# Antibody variants against a Paenibacillus LSM domain-containing protein

The surface that this antibody Fv covered on its target, an LSM domain-containing protein from Paenibacillus, consisted mostly of strands, where acidic side chains lay among hydrophobic ones. A polar loop and a loop of prolines and isoleucines completed the site.

Target sequence: MNFRDMIRGFLGSEVEVLTGNDYLDGTLISIDETTLVLQIPPIIYGPPGDVAVIPLSSVELVRVLAA

Starting design: VH: QVQLVQSGAEVKKPGASVKVSCKASGYNFDPGLIHWVRQAPGQGLEWMGWIHLVFRRANYAQKVQGRVTMTADTSTSTAYMDLRSLRSDDTAVYYCARRPRGGTVDVWGQGTTVTVSS VL: DIVMTQTPLSLSVTPGQPASISCKSSQSLLNSYGTTLLYWYLQKPGQPPQLLIYEVSNRYSGVPDRFSGSGSGTDFTLKISRVEAEDVGIYYCMQSIRNRLTFGQGTKVEIK

Predicted complex (target, then binder):
């Protein structure tokens, strides 16, 4: 099972994503052949958070958190 | 209720190393990032880097790259910052601060004074 | 790295009067995900910094409503509508683009 297929099993989960120079956390809402998309958590009294589109090629580590 | 408790003050000679600890207490430690920030006497805040406590991966400020190592021990909920080849201009208060998942840099440790004297 | 410039560097304020602090960044603080990563901290004498405002305009838990933040792009402002004795200290703006933090020089606020 490759990385993409393993991660797809956790759609809807809170995840942490490490890239070479950055760190992002959010809800995993989609993954395709080249990208991973996170819903960024909203800030108190703000609109729903924006989405982050992360190239799979830049992803070094993903941590999936128990729902 | 979450607190970051840092190790005590240190006095060092130039060329030595210092290792500062930052222990989380309160609720279950859930590691986002721990940032390290220092403040020389009478000066502003200077970022040194961050560590992710579970991945154990760090990202360092360019100014201290090569002289600093940040590590973590998740069994004790403790982050460490090791600064080597100390110089007098490393004299500062060293803070740890957390950036939790879904949050921002909100809780800071009490600070650790490091004095480097010739 | 992103340079943060605060003005003024020092303020003396009569109690009950407003104060305003400007912070300018060398580049936009709007990240690629649509969030503006600008923060304000207060460092009271002898204490570590404490978070006041996150993401431009949001007050952190427990922060009085006399503190407000505004701005966009590269220009940001912290306002204190009525300065109180407990507001004395050094105020810092901070940016966190790519989790690499840089701070303004600080603005010392005193009561005259």
């Amino acid at each position: 099972m490759n990385f993409r297929d393993m991660i797809r099993g956790f759609l809807g989960s809170e995840v942490e994503v490490l890239t070479g120079n950055d760190y992002l956390d959010g809800t995993l809402i989609s993954i395709d052949e080249t990208t991973l998309v996170l819903q960024i958590p909203p800030i108190i009294y703000g609109p729903p958070g924006d989405v982050a589109v992360i190239p799979l090629s830049s992803v070094e580590l993903v941590r999936v958190l128990a729902a | 209720q979450v607190q970051l408790v840092q190790s005590g003050a240190e006095v060092k000679k130039p060329g030595a190393s210092v290792k500062v600890s930052c222990k989380a207490s309160g609720y279950n430690f859930d590691p986002g990032l721990i940032h390290w920030v220092r403040q020389a006497p009478g000066q502003g805040l200077e970022w040194m880097g961050w560590i992710h406590l579970v991945f154990r991966r760090a990202n360092y400020a360019q100014k201290v790259q090569g002289r600093v190592t940040m590590t973590a021990d998740t069994s004790t909920s403790t982050a460490y910052m090791d600064l080597r080849s100390l110089r007098s201009d490393d004299t500062a208060v060293y803070y740890c601060a957390r950036r939790p998942r879904g949050g921002t840099v909100d809780v800071w440790g009490q600070g650790t004074t490091v004095t480097v004297s010739s | 790295d992103i340079v943060m410039t605060q003005t003024p560097l020092s303020l003396s304020v009569t109690p009950g009067q407003p104060a305003s602090i400007s912070c300018k960044s060398s580049q936009s603080l709007l990240n690629s995900y649509g969030t503006t990563l600008l923060y304000w901290y207060l460092q009271k004498p002898g204490q570590p910094p404490q978070l006041l405002i996150y993401e431009v305009s949001n007050r952190y838990s427990g922060v009085p409503d006399r503190f407000s933040g505004s701005g966009s792009g590269t220009d940001f402002t912290l306002k204190i509508s009525r300065v109180e004795a407990e507001d004395v200290g050094i105020y810092y703006c901070m940016q966190s683009i790519r989790n690499r933090l840089t701070f303004g020089q600080g603005t010392k606020v005193e009561i005259k």

All structures and outcomes here were computed, and none was measured. Residues are numbered sequentially along each chain, without an antibody numbering scheme. Each variant was made from the baseline, the best design up to that point, and compared with it.

1. Introduced into the starting design, heavy-chain N59Q produced no net change in predicted binding. In CDR-H2, asparagine had only grazed target G20 and N21, whereas the longer glutamine hydrogen-bonded to the G20 backbone and rested against N21. These contacts brought no evident benefit, and the baseline stood.

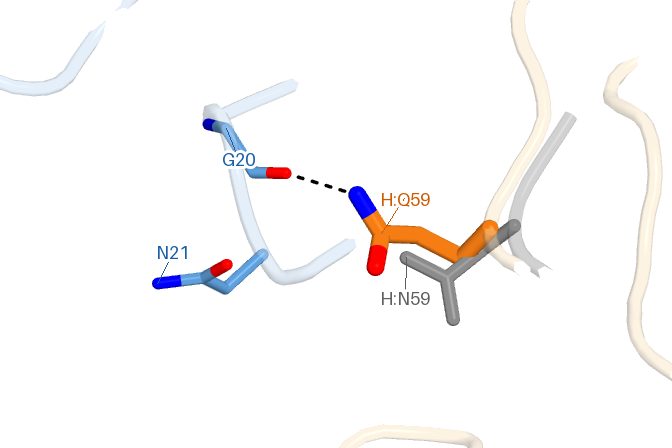
Heavy-chain N59Q beside target G20 and N21, with the old side chain gray, the new one orange and target residues blue. These views use one predicted model apiece and draw its polar contacts as dashes; some don't hold up in repeat predictions, and the text doesn't count them.

2. When introduced into this binder, light-chain T35R/R98H improved predicted binding. In CDR-L1, threonine had scarcely reached target D50; arginine formed a salt bridge with it and a hydrogen bond to the target P41 backbone. In CDR-L3, histidine kept the packing against target D22 and added a hydrogen bond. Either change could have supplied the gain, and both were carried forward.

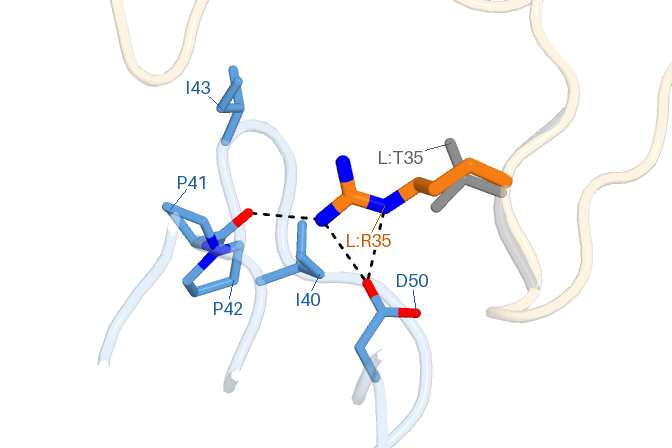
Light-chain T35R with target P41, I43 and D50.

3. What heavy-chain R101L produced was tighter predicted binding. This CDR-H3 position gave up a salt bridge to target E14, but leucine lay against target E14, E16, D25 and L65, and the heavy-chain G32 backbone gained hydrogen bonds to target E16 and Y23. Fit may have mattered more than charge here, even among acidic residues. This variant became the baseline.

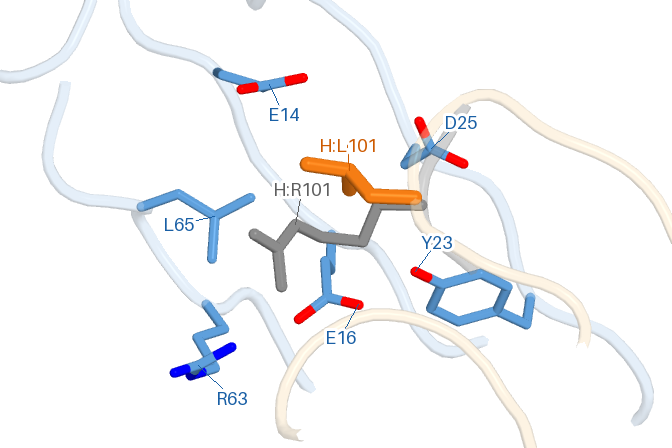
Heavy-chain R101L with target E14, E16, D25 and L65.

4. As a variant of the baseline, heavy-chain N59L with light-chain R35I was a weaker predicted binder. Leucine, like asparagine, merely brushed target G20 and N21. Isoleucine lost arginine's contacts with target P41, I43 and D50 and hardly reached I40, which was the likelier cause. Neither change was kept.

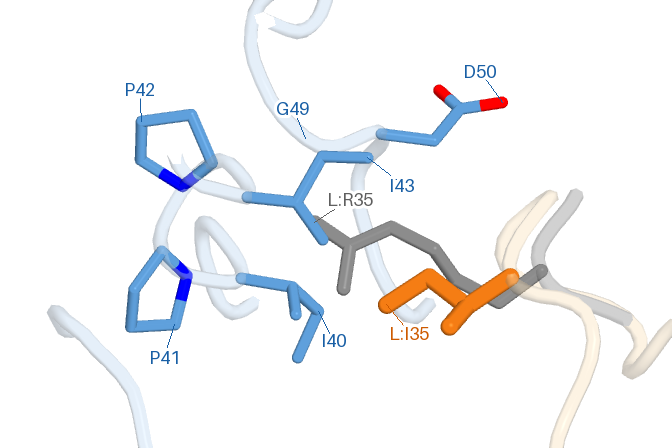
Light-chain R35I with target I40, P41, I43 and D50.

5. With heavy-chain P31W/R57Q, predicted affinity fell. Tryptophan turned a marginal CDR-H1 contact into packing against target E16, R63, V64 and L65, while heavy-chain L101 lost touch with L65. In CDR-H2, glutamine still met target L18 but lacked the salt bridge to E60. Either loss might have outweighed the added packing, and the pair was dropped.

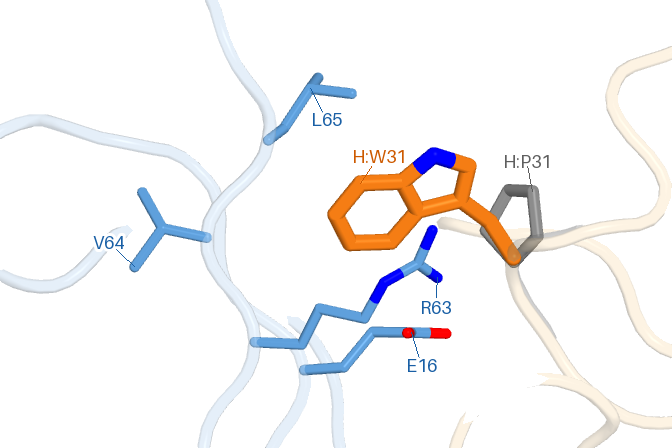
Heavy-chain P31W with target E16, R63, V64 and L65.

6. Introduced into the baseline, light-chain N99Y produced a large loss in predicted binding. The CDR-L3 asparagine had hydrogen-bonded to target D22 and the Y23 backbone; tyrosine only leaned on Y23. Heavy-chain W50 and R99 also lost packing against target D22 and Y23, respectively. A small amide apparently suited this polar spot much better than a bulky ring.

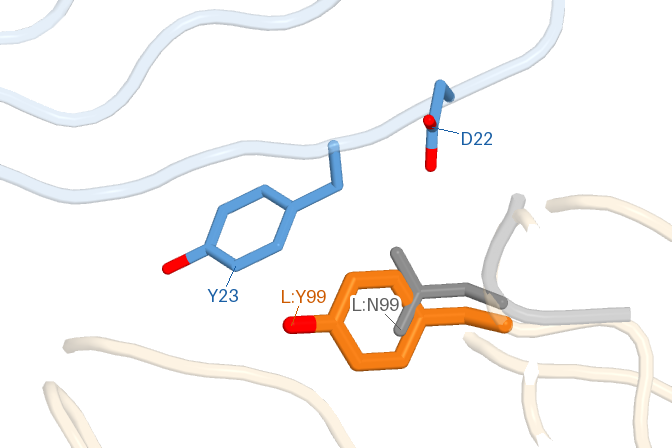
Light-chain N99Y with target D22 and Y23.

7. When introduced into this binder, heavy-chain W50R severely impaired predicted binding. The CDR-H2 tryptophan had covered target L18, D22 and Y23. The variant could not be placed reliably on the target, so its contacts were unknown, but a flexible, charged side chain was plausibly a poor substitute for that broad aromatic face.

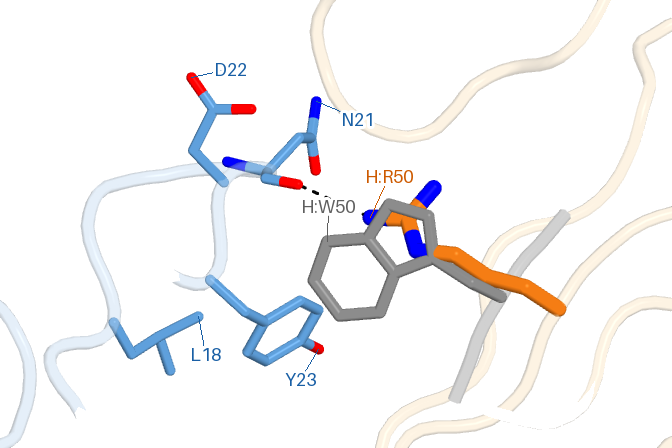
Heavy-chain W50R with target L18, D22 and Y23.

8. What light-chain R35G produced was weaker predicted binding. Glycine made no lasting contact in place of arginine's hydrogen bond to target P41, packing against I43 and salt bridge with D50. Because this change came alone, it suggested that the arginine contributed in its own right.

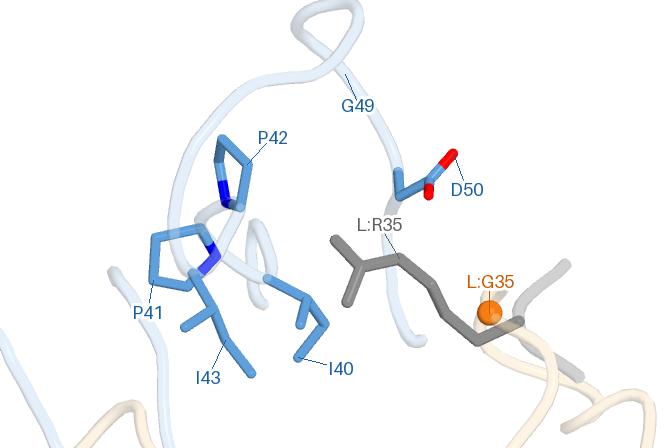
Light-chain R35G with target P41, I43 and D50.

9. As a variant of the baseline, heavy-chain P31S with light-chain Y33I was predicted to bind about equally well. Serine hydrogen-bonded to target R63, which proline had only skimmed, as did the heavy-chain D30 backbone. In CDR-L1, isoleucine retained tyrosine's contacts with target I40 and A52 and exchanged L24 for D50. The changes may have been individually neutral or may have cancelled; neither was kept.

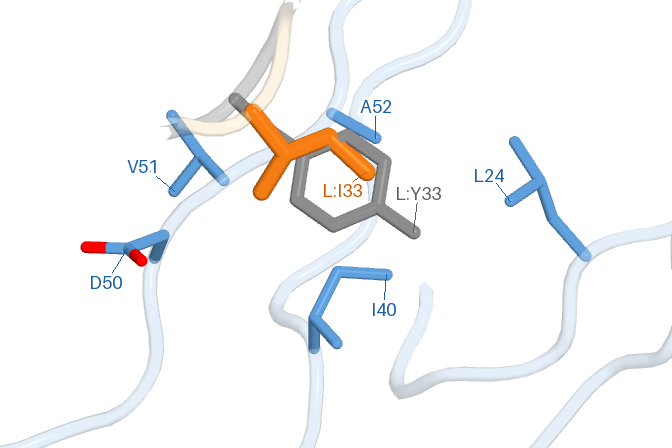
Light-chain Y33I with target L24, I40, D50 and A52.

10. With heavy-chain P31E, predicted affinity stayed about where it was, and the baseline was unchanged. Glutamate replaced proline's glancing contacts with packing against target L65, and the heavy-chain D30 backbone again bonded to target R63. The position seemed tolerant, which cast suspicion on heavy-chain R57Q in variant 5 without clearing the much larger tryptophan.

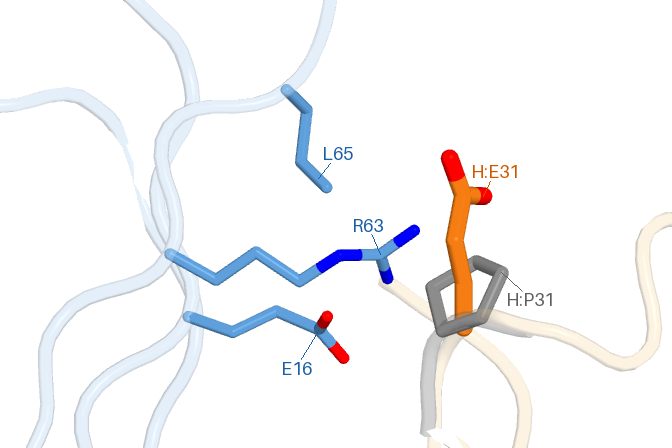
Heavy-chain P31E with target E16, R63 and L65.

11. Introduced into the baseline, light-chain Y33R/R35M produced a large loss in predicted binding. No trustworthy model of the complex emerged. The pair put a charge where tyrosine had met hydrophobic target L24, I40 and A52, and removed the group that had bonded to P41 and D50. Both changes could have hurt.

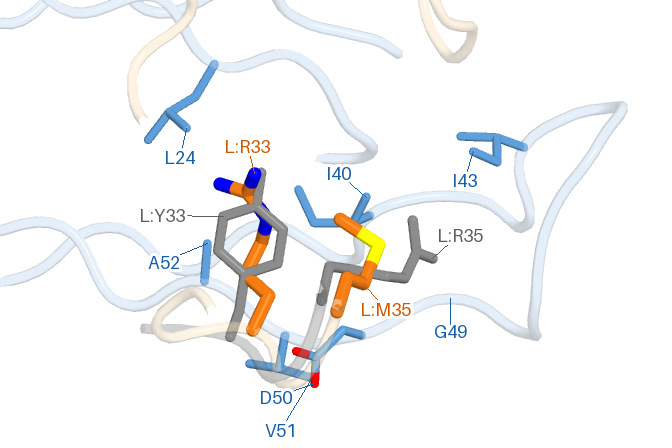
Light-chain Y33R/R35M with target L24, I40, I43, D50 and A52.

12. When introduced into this binder, light-chain Y33V impaired predicted binding. Valine held on to target A52 but lost L24 and I40, and heavy-chain W50 lost its packing against target D22 and Y23. Since isoleucine had still reached I40, valine was probably too short to span this hydrophobic patch.

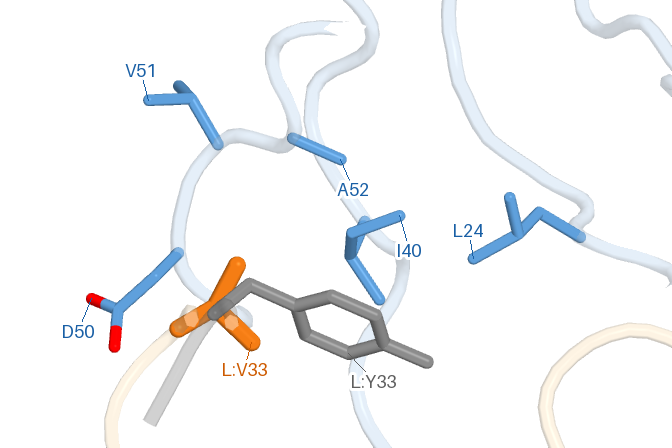
Light-chain Y33V with target L24, I40 and A52.

13. What heavy-chain L33I/R99S produced was far weaker predicted binding. The CDR-H1 leucine and CDR-H3 arginine had both pressed against target Y23, and the arginine had paired with target D25. Serine could not supply that salt bridge, but the variant's position on the target was uncertain, and the loss could not be assigned to either change alone.

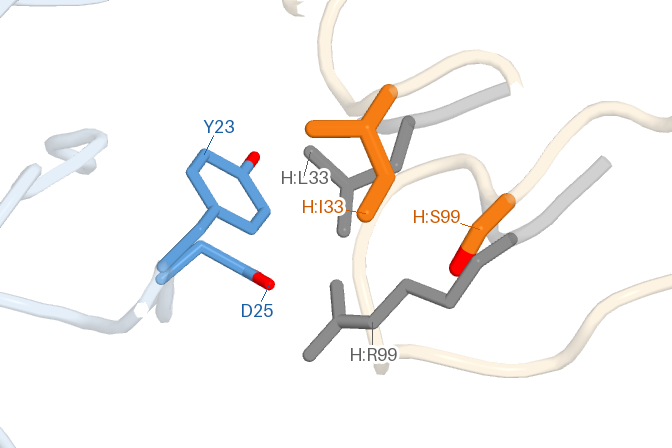
Heavy-chain L33I/R99S with target Y23 and D25.

14. As a variant of the baseline, light-chain R35K was a weaker predicted binder. Lysine preserved the charge, yet made only slight contact with target D50 and lost P41 and I43. Positive charge alone therefore seemed insufficient; arginine's longer reach and flat guanidinium group, which can donate hydrogen bonds in several directions, probably mattered.

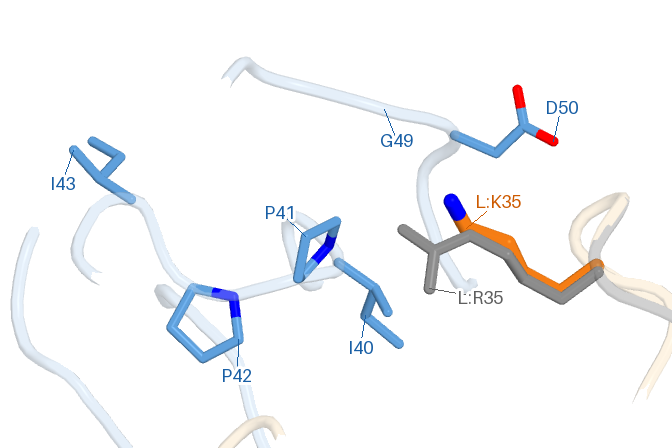
Light-chain R35K with target P41, I43 and D50.

15. With light-chain R35G/H98N, predicted affinity fell. Glycine again forfeited arginine's contacts. Asparagine stayed against target D22 without histidine's hydrogen bond, and heavy-chain W50 lost its packing there. Because the glycine change had been unfavorable alone, the effect of asparagine remained unclear.

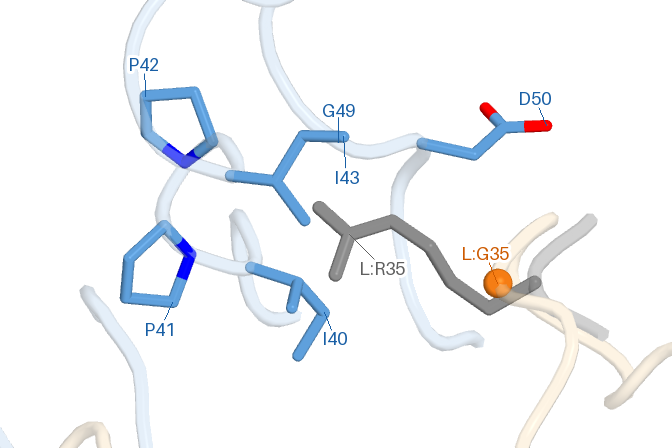
Light-chain R35G with target I40, P41, I43 and D50.

16. Introduced into the baseline, heavy-chain L53P with light-chain Y54L produced a gain in predicted binding. The framework tyrosine had only skirted target I43 and I44; leucine settled against both, and light-chain N58 in CDR-L2 gained contact with I43. Heavy-chain position 53, in CDR-H2, made no persistent target contact before or after. Better hydrophobic packing was the visible explanation, although proline might have helped by stiffening its loop. Both changes were kept.

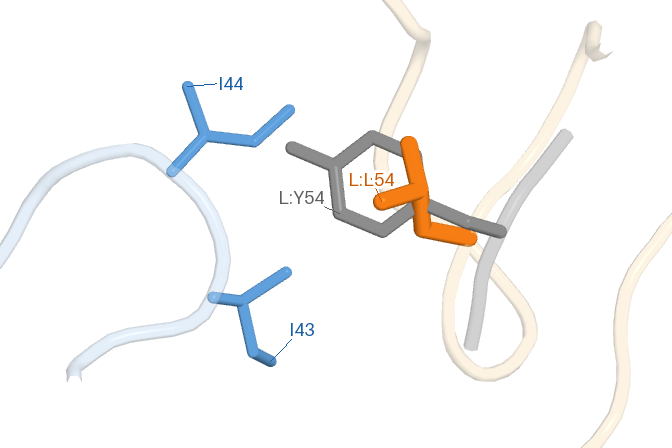
Light-chain Y54L with target I43 and I44.

Variant 16 was the best design overall, carrying heavy-chain L53P/R101L and light-chain T35R/Y54L/R98H. Its predicted binding was far better than that of the start, and its interface was modelled with confidence. In that model, heavy-chain D30 formed a salt bridge with target R63, while light-chain R35 held target P41 and I43 without the D50 salt bridge.

Final design: VH: QVQLVQSGAEVKKPGASVKVSCKASGYNFDPGLIHWVRQAPGQGLEWMGWIHPVFRRANYAQKVQGRVTMTADTSTSTAYMDLRSLRSDDTAVYYCARRPLGGTVDVWGQGTTVTVSS VL: DIVMTQTPLSLSVTPGQPASISCKSSQSLLNSYGRTLLYWYLQKPGQPPQLLILEVSNRYSGVPDRFSGSGSGTDFTLKISRVEAEDVGIYYCMQSIHNRLTFGQGTKVEIK

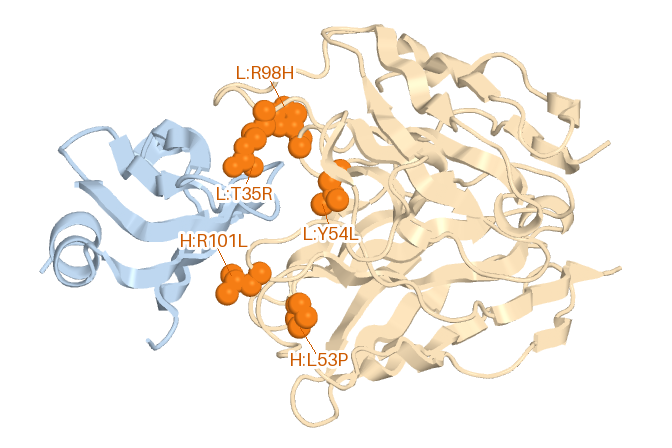
The whole final complex, with the target pale blue, the binder pale orange and side chains that differ from the start as orange spheres.

Around target L18, D22, Y23 and D25, the predictions favored a broad aromatic at heavy-chain 50 and a small hydrogen-bonding amide at light-chain 99, along with heavy-chain L33 and R99, which were tested only together. They preferred leucine to arginine at heavy-chain 101. Light-chain 33 appeared to need a hydrophobic side chain long enough to reach target I40, and light-chain 35 did best with arginine. Light-chain L54 against the target's isoleucines, light-chain H98 at target D22 and heavy-chain R57 opposite target E60 had support only from paired changes.

The predictions disfavored arginine at heavy-chain 50, a bulky ring at light-chain 99, a short side chain at light-chain 33 and every replacement tried for light-chain R35, even lysine. Extra contacts at heavy-chain 31 and 59 brought no predicted gain.